Editing an antibody Fv against ThiS

The starting design is an antibody Fv whose heavy and light variable domains find no reliable position on their target, the bacterial thiamine biosynthesis protein ThiS. Every structure and every change in binding described here comes from a computer model judging predicted interfaces, and none is measured.

Target sequence: MHVVVNDSPLELAGDATVLELLRTLSVSPDRIAVEVNREIVPREDYGSRRLAEGDRIELITFVGGGEDA

Starting design: VH: EVQLVESGGGLVQPGGSLRLSCAASGYTFEDYSMNWVRQAPGKGLEWVGDILIEYNIMNYNQNFKDRFTISRDKSKNTAYLQMNSLRAEDTAVYYCARAMGPGTPSKAMDYWGQGTLVTVSS VL: DIQMTQSPSSLSASVGDRVTITCRASESVIEDDVDLLNWFQQKPGKAPKLLIYSASSLQSGVPSRFSGSGSGTDFTLTISSLQPEDFATYYCHQEGNYPYAFGQGTKVEIK

In silico complex, binder last:
């Protein structure tokens, strides 16, 4: 399936989740906020939230990262 | 040929700000990640952060959270490191380095710039 | 965060010697069955140069006397026959998990 991430196209498997999207881009789920079609996806839902053809995803990096190391 | 050229280093007072540039040429800029790495005088290498150019996604070393911001301008084939609230311990040579790109599982830093010196002193 | 520890911190060897440098990660650096551990050479006043990526893959243009081995947390860089141009500091680097990290470096001096 084809989605748009931060205004750039990306091809994913047809049943990809938000977590699989983050893995494809090598993005830590602990350090980012995710919106799908202008709706915030809670971090606990990343593994279960399925993406669909044409979804618009915004990945927003937190200033100074997420959790402290 | 792949080339990376850092610029923007210089002398700055504590608490000041500086923006470094990394001009890239010889490859498709948006297909690769860019790293910033620094080296204090007489010290080892320290990873500052990276940016996935195409998607504008950044990751940072926690030591620099809140003070340093990585960005890019795809039309200029240039990555930036914005450094704020500078301290004496930020004195270092700052390198940009391209990660390996499509067709390999590695993101090892295969091409480096020459580095630019930042000196934070009164 | 993954801590990277190199041994030794420095060494002296003669031209023709076999040189071994070790790197230990505090946690596994494997992702998708690949050891994401790299080796760099740095000469004074110069940028680092990639030697080995993915634990054992030789970067293009690097002499075959350099090799990497190991898996998981324990890795080794070997120079099979030390040459005068191999005087440098060597760094391991992990990209298995953020934040990425370098070892503290190993300085190799030619006797």
């Amino acid at each position: 399936m084809h989605v748009v991430v931060n205004d750039s196209p990306l091809e994913l498997a047809g049943d990809a989740t938000v977590l699989e999207l983050l893995r494809t881009l090598s993005v830590s789920p602990d350090r980012i906020a995710v919106e799908v079609n202008r709706e915030i996806v809670p971090r606990e839902d990343y593994g279960s939230r399925r993406l669909a053809e044409g979804d618009r995803i915004e990945l927003i990096t937190f200033v100074g990262g997420g959790e402290d190391a | 040929e792949v080339q990376l050229v850092e610029s923007g280093g210089g002398l700055v007072q504590p608490g000041g700000s500086l923006r470094l540039s990394c001009a890239a040429s010889g490859y498709t800029f948006e297909d690769y990640s860019m790293n910033w790495v620094r080296q204090a005088p007489g010290k080892g290498l320290e990873w500052v952060g990276d940016i996935l150019i195409e998607y504008n996604i950044m990751n940072y070393n926690q030591n620099f959270k809140d003070r340093f911001t990585i960005s890019r301008d795809k039309s200029k084939n240039t990555a930036y490191l914005q450094m704020n609230s500078l301290r004496a311990e930020d004195t270092a040579v700052y390198y940009c380095a391209r990660a390996m790109g499509p067709g390999t599982p590695s993101k090892a830093m295969d091409y480096w710039g020459q580095g630019t010196l930042v000196t934070v002193s009164s | 965060d993954i801590q990277m520890t190199q041994s030794p911190s420095s060494l002296s060897a003669s031209v023709g010697d076999r040189v071994t440098i070790t790197c230990r990660a505090s946690e596994s650096v494997i992702e998708d069955d690949v050891d994401l551990l790299n080796w760099f050479q740095q000469k004074p006043g110069k940028a680092p140069k990639l030697l080995i990526y993915s634990a054992s893959s030789l970067q293009s243009g690097v002499p075959s006397r350099f090799s990497g081995s190991g898996s998981g947390t324990d890795f080794t860089l070997t120079i099979s026959s030390l040459q005068p141009e191999d005087f440098a500091t060597y760094y391991c680097h992990q990209e298995g998990n953020y934040p990425y990290a370098f070892g503290q470096g190993t300085k190799v001096e030619i006797k």

Binder residues carry H: or L: for the heavy or light chain and are numbered sequentially along each. Residues without a prefix belong to the target.

1. What does H:K107R + L:D32E + L:Y98L + L:P99L do? The edits fall in CDR-H3, CDR-L1 and CDR-L3, and without a settled pose the old residues have no assignable contacts. Predicted affinity is about the same. The candidate also lacks a dependable pose, and the starting design stays.

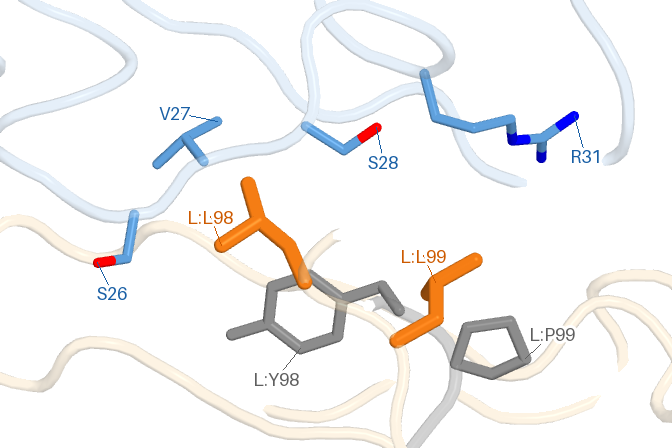
L:Y98L + L:P99L with target Ser26, Val27, Ser28 and Arg31; in the close-ups, old side chains are gray, new ones orange and target residues blue. Dashes in these pictures mark polar contacts in a single prediction; the discussion ignores those that don't recur across predictions.

2. How does H:S33A + H:I57V + H:K107R fare? It alters one residue in each heavy-chain CDR, none with a known partner. Computed binding goes down. The pose remains uncertain, so contacts cannot say which edit is responsible.

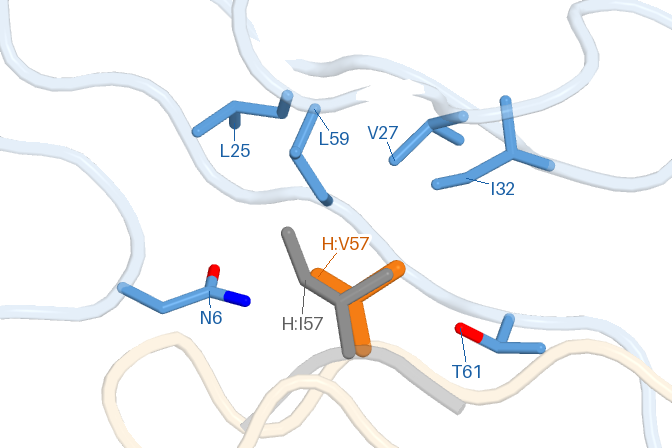
H:I57V with target Asn6, Leu25, Val27, Ile32, Leu59 and Thr61.

3. What about H:E54L + H:M58K + L:I30S? CDR-H2 loses an acid and gains a base, while CDR-L1 loses a hydrophobic side chain, all at positions without established contacts. The candidate is predicted to bind more weakly. It does not settle on the target either, leaving the cause open.

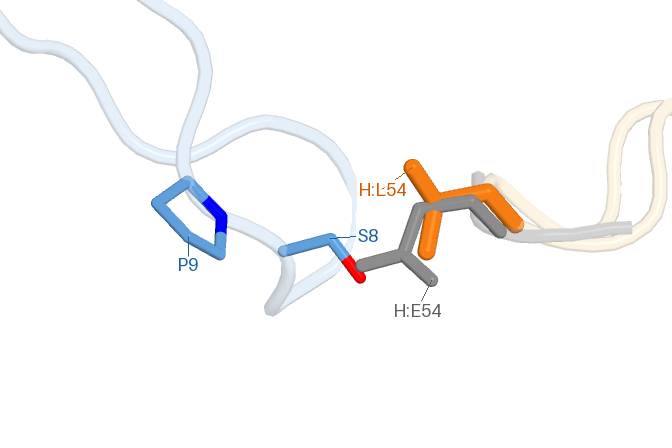
H:E54L with target Ser8 and Pro9.

4. What happens when the aromatics are rearranged by H:Y55M + H:I57W + L:D32W + L:Y98F? Two tryptophans arrive and two tyrosines leave, again with no known contacts at stake. Predicted affinity falls. No reliable interface appears, and the four effects cannot be separated.

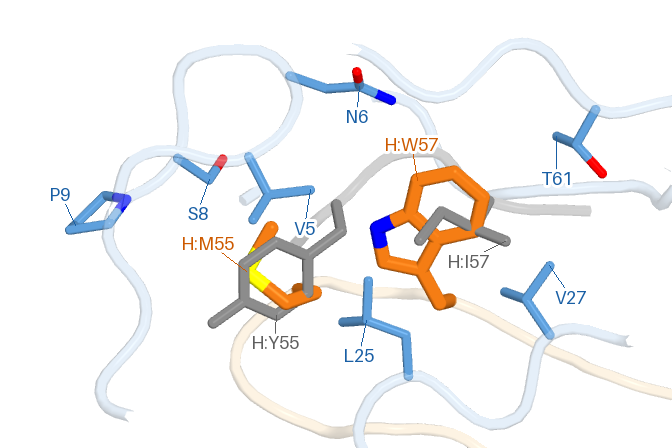
H:Y55M + H:I57W with target Val5, Asn6, Ser8, Pro9, Leu25, Val27 and Thr61.

5. And H:Y55M alone? A flexible chain replaces a CDR-H2 tyrosine whose partners are undefined. The candidate is inferior by the score. This time the loss belongs to one edit, suggesting that the ring or its hydroxyl is useful, though there is no trustworthy pose to show how.

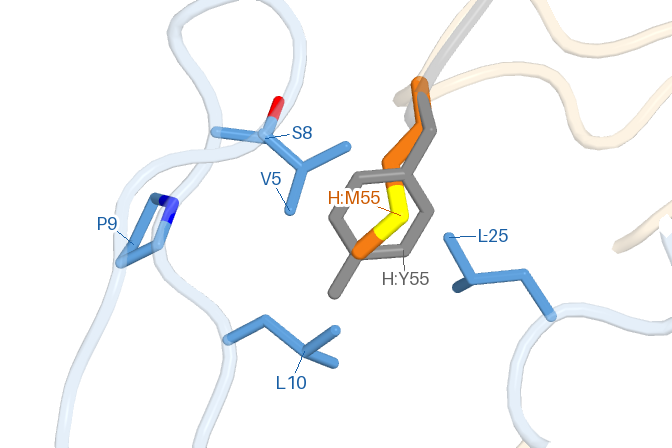
H:Y55M with target Val5, Ser8, Pro9, Leu10 and Leu25.

6. Where does H:I57P + H:M58L + H:K107Q lead? It changes two CDR-H2 neighbours and removes a CDR-H3 charge, none with assigned contacts. Predicted affinity is lower, and the pose is still unresolved. Proline restricts the backbone and removes an amide hydrogen, which might matter, but it is not tested alone.

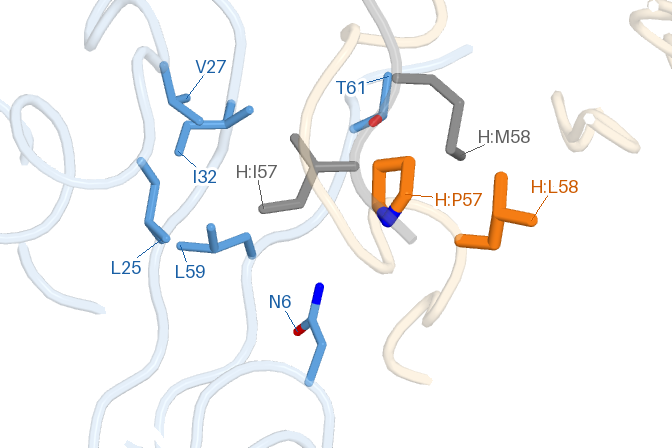
H:I57P + H:M58L with target Asn6, Leu25, Val27, Ile32, Leu59 and Thr61.

7. What follows from reversing a charge with H:E54K? The CDR-H2 glutamate has no identifiable partner. Computed binding hardly moves, and the placement stays uncertain. The sign of this charge seems to matter little in the starting design, which remains the best design so far.

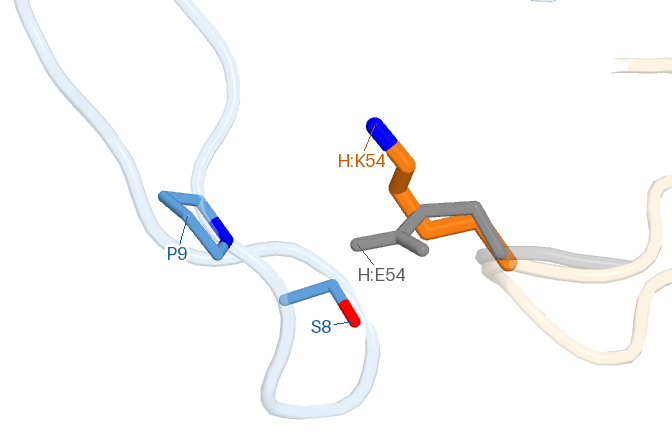
H:E54K with target Ser8 and Pro9.

8. How does H:D31E + H:T104G + L:Y98F compare? It lengthens an acid in CDR-H1, removes a side chain in CDR-H3 and takes a hydroxyl from CDR-L3, all without defined contacts beforehand. Predicted affinity rises sharply, and this becomes the best design so far. A credible pose emerges, with L:Phe98 lying against the target loop of Ser26, Val27 and Ser28. H:Glu31 and H:Gly104 make no lasting contact. The phenyl ring is the obvious suspect, but glycine could help indirectly by freeing its loop, and no edit is isolated.

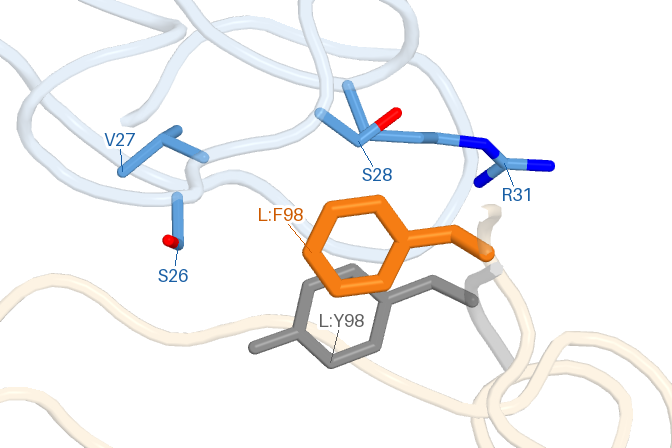
L:Y98F with target Ser26, Val27, Ser28 and Arg31.

9. What is one methylene worth in H:I57V? In CDR-H2, H:Ile57 rests against Val27 and Leu59, a hydrophobic patch between a target loop and strand. The candidate is predicted to bind more tightly and is carried forward. Valine keeps both partners, so the contacts do not explain the gain, though the smaller branched side chain may fit with less crowding. The same edit was part of candidate 2, a reminder that a group's result says little about each member.

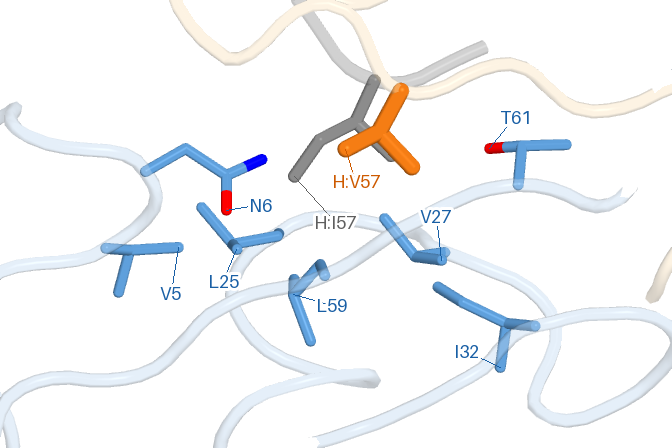
H:I57V with target Val5, Asn6, Leu25, Val27, Ile32, Leu59 and Thr61.

10. What comes of H:Y55K + L:E31Y + L:F98G + L:Y100T? H:Tyr55 packs against Val5, Ser8 and Leu25, hydrogen bonds to the backbone of Pro9, and uses its own backbone to bond to Asn6. L:Phe98 covers Ser26 through Ser28, while L:Glu31 only grazes Arg23 and L:Tyr100 grazes Ser26. Computed binding goes down steeply, and the defined pose is lost. Removing two well-packed rings at once is the likeliest cause, although the blame cannot be divided.

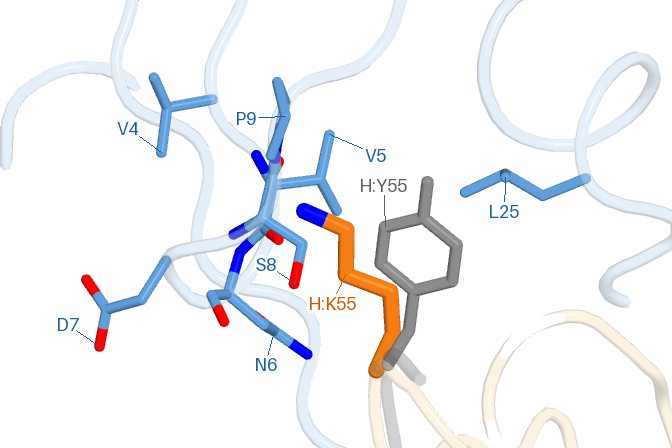
H:Y55K, laid onto the earlier design's pose, with target Val4, Val5, Asn6, Asp7, Ser8, Pro9 and Leu25.

11. What does H:N59I change? H:Asn59, in CDR-H2, hydrogen bonds to the backbone of Ser26 and Ser28. Predicted affinity is far lower. Isoleucine cannot make those bonds and merely brushes Val27 and Arg31. The damage spreads: H:Met58 stops packing on Thr61, H:Asp66 loses its salt bridge with Arg31, and L:Phe98 leaves Ser26. The asparagine amide probably pins the target loop in a position that these other contacts depend on.

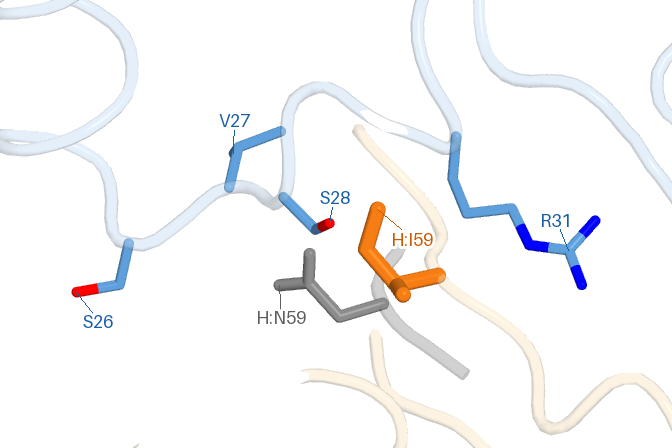
H:N59I with target Ser26, Val27, Ser28 and Arg31.

12. How does the target respond to H:Y55Q? The tyrosine packs on Val5, Ser8 and Leu25 and bonds to Asn6 and Pro9. Predicted affinity falls. Glutamine retains only the bond from its backbone to Asn6, which needs no particular side chain. Like methionine earlier, it seems a poor substitute for a broad, rigid ring.

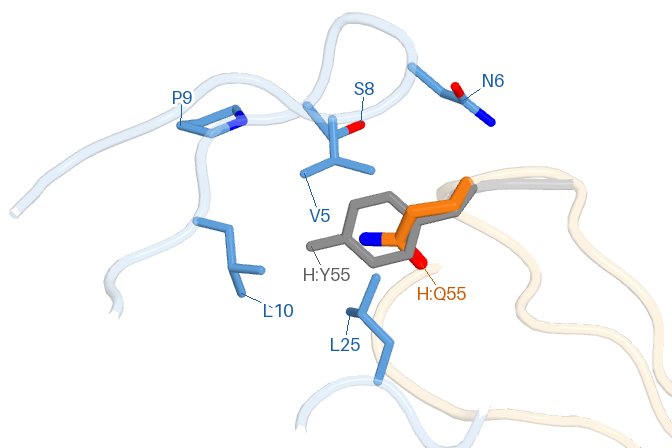
H:Y55Q with target Val5, Asn6, Ser8, Pro9, Leu10 and Leu25.

13. What happens with a ring at another CDR-H2 position, in H:L52Y? H:Leu52 sits against Leu25 of the target helix. The candidate is inferior by the score. Tyrosine still touches Leu25, and H:Tyr55 even picks up Leu10, so lost contacts do not account for the result. The extra bulk or the hydroxyl may sit awkwardly here.

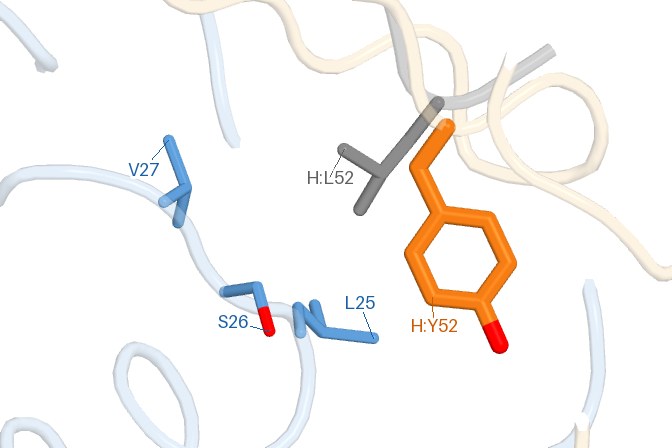
H:L52Y with target Leu25, Ser26 and Val27.

14. What about H:L52V + H:E54K + L:E31D + L:S57T? H:Leu52 packs on Leu25 and H:Glu54 on Ser8. L:Glu31 skims Arg23, and L:Ser57, in CDR-L2, has no steady partner. Computed binding goes up, and all four edits join the best design so far. H:Val52 lightly touches Leu25, Ser26 and Val27, while the other three positions keep their previous contacts or lack of them. The framework residue H:Tyr60 gains contact with Val63. A smaller residue at H:52 may let the surfaces settle together, but it cannot take sole credit.

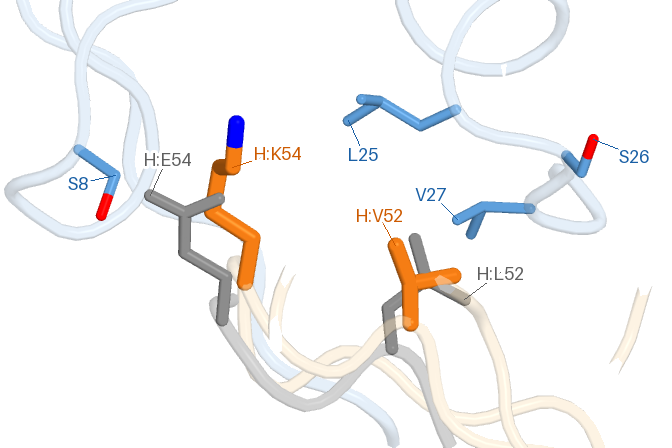
H:L52V + H:E54K with target Ser8, Leu25, Ser26 and Val27.

15. Where does H:V52L + H:V57I + L:F98R take the design? H:Val52 grazes Leu25 through Val27, H:Val57 packs on Val27 and Leu59, and L:Phe98 covers Ser26 through Ser28. The candidate is predicted to bind much more weakly. H:Leu52 and H:Ile57 resume their former contacts, while L:Arg98 trades the ring's packing for a hydrogen bond to the Ser26 backbone. The pose shifts: H:Lys54 gains a backbone bond to Ser8, but H:Asn59 loses both its bonds and H:Met58 its packing on Thr61. Candidate 8 held its pose with that leucine and isoleucine, which casts suspicion on arginine without isolating it.

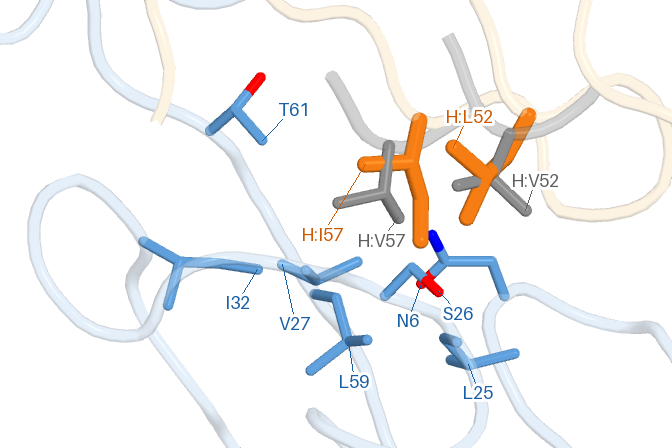
H:V57I + H:V52L with target Asn6, Leu25, Ser26, Val27, Ile32, Leu59 and Thr61.

16. What does removing a hydroxyl with H:Y55F do? H:Tyr55 now packs on Val5, Ser8, Leu10 and Leu25, alongside its bonds to Asn6 and Pro9. Predicted affinity is lower. Phenylalanine preserves the packing and the Asn6 bond but cannot bond to the Pro9 backbone, and H:Tyr60 slips off Val63. The hydroxyl thus appears to contribute something beyond the ring.

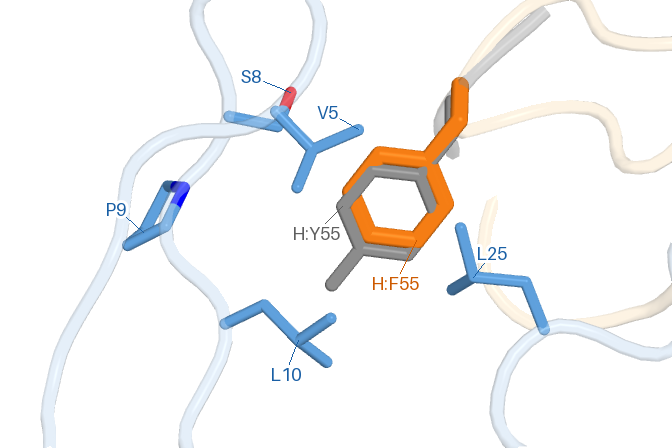
H:Y55F with target Val5, Ser8, Pro9, Leu10 and Leu25.

17. And what of another tyrosine, in L:Y100V? This CDR-L3 residue just reaches Ser26. Predicted affinity is essentially unchanged, and the edit is not kept. Valine has no steady contact, suggesting that the ring is peripheral. H:Tyr60 again leaves Val63, so that contact probably counts for little, which strengthens the case for the hydroxyl in candidate 16.

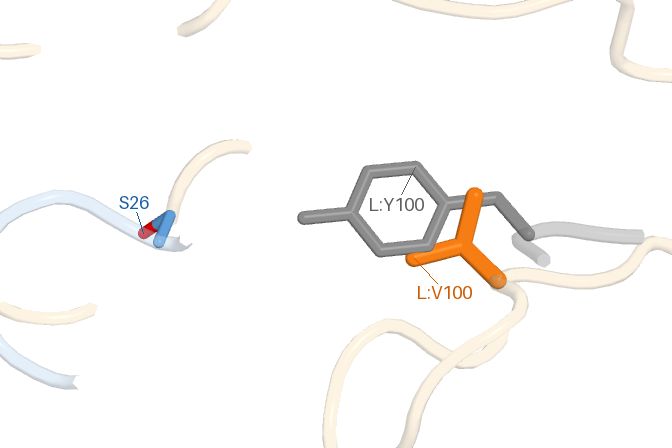
L:Y100V with target Ser26.

18. How does H:V52L + H:G103N + L:F98Y fare? H:Val52 lightly touches Leu25 through Val27, H:Gly103 in CDR-H3 has no regular partner, and L:Phe98 lies on Ser26 through Ser28. Predicted affinity falls a long way. H:Leu52 packs on Leu25, H:Asn103 stays out of contact, and L:Tyr98 keeps the ring's packing while adding a bond to the Ser26 backbone. H:Tyr60 loses Thr61. These contacts hardly explain so large a drop. Burying a hydroxyl, crowding H:52 or constraining CDR-H3 could each contribute.

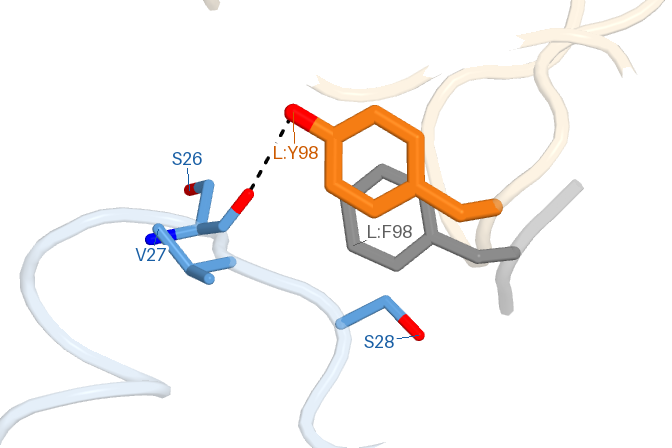
L:F98Y with target Ser26, Val27 and Ser28.

The best design overall is candidate 14, which has a confidently modelled interface and far higher predicted affinity than the start. It carries H:D31E + H:L52V + H:E54K + H:I57V + H:T104G + L:E31D + L:S57T + L:Y98F.

Final design: VH: EVQLVESGGGLVQPGGSLRLSCAASGYTFEEYSMNWVRQAPGKGLEWVGDIVIKYNVMNYNQNFKDRFTISRDKSKNTAYLQMNSLRAEDTAVYYCARAMGPGGPSKAMDYWGQGTLVTVSS VL: DIQMTQSPSSLSASVGDRVTITCRASESVIDDDVDLLNWFQQKPGKAPKLLIYSASTLQSGVPSRFSGSGSGTDFTLTISSLQPEDFATYYCHQEGNFPYAFGQGTKVEIK

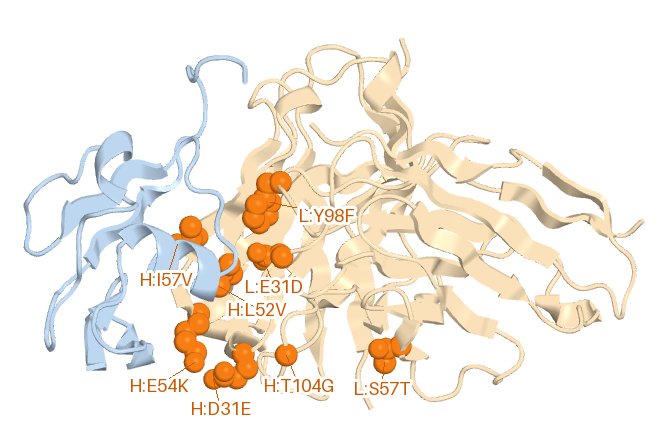
The whole final complex, with the target pale blue, the binder pale orange and the side chains that differ from the start as orange spheres.

So what does ThiS want from a binder? The predictions favor an interface carried by CDR-H2, the framework after it and one CDR-L3 ring. Single edits support three preferences. H:55 wants tyrosine, with its ring on Val5, Ser8, Leu10 and Leu25 and its hydroxyl available to Pro9. H:59 wants a polar side chain such as asparagine to bond to the backbone of Ser26 and Ser28. H:57 wants a compact hydrophobe against Val27 and Leu59, with valine ahead of isoleucine. Combined edits also point, less firmly, to phenylalanine at L:98 and a small residue at H:52.

Around this core, H:Lys54 touches Ser8, H:Met58 packs on Thr61 and bonds to it through its own backbone, H:Tyr60 rests on Thr61 and Val63, and H:Thr69 meets Val63. H:Gln62 hydrogen bonds to Arg31, while H:Asp66 forms a salt bridge with it and packs on Gly64. None of the framework contacts is tested directly.

The predictions disfavor replacing H:Tyr55, swapping H:Asn59 for a hydrophobe and putting a bulky ring at H:52. Every candidate that replaces L:Phe98 also fares much worse, though always with other edits alongside. Two of those add a hydrogen bond at that very position, so a new bond alone is no reason to expect tighter binding.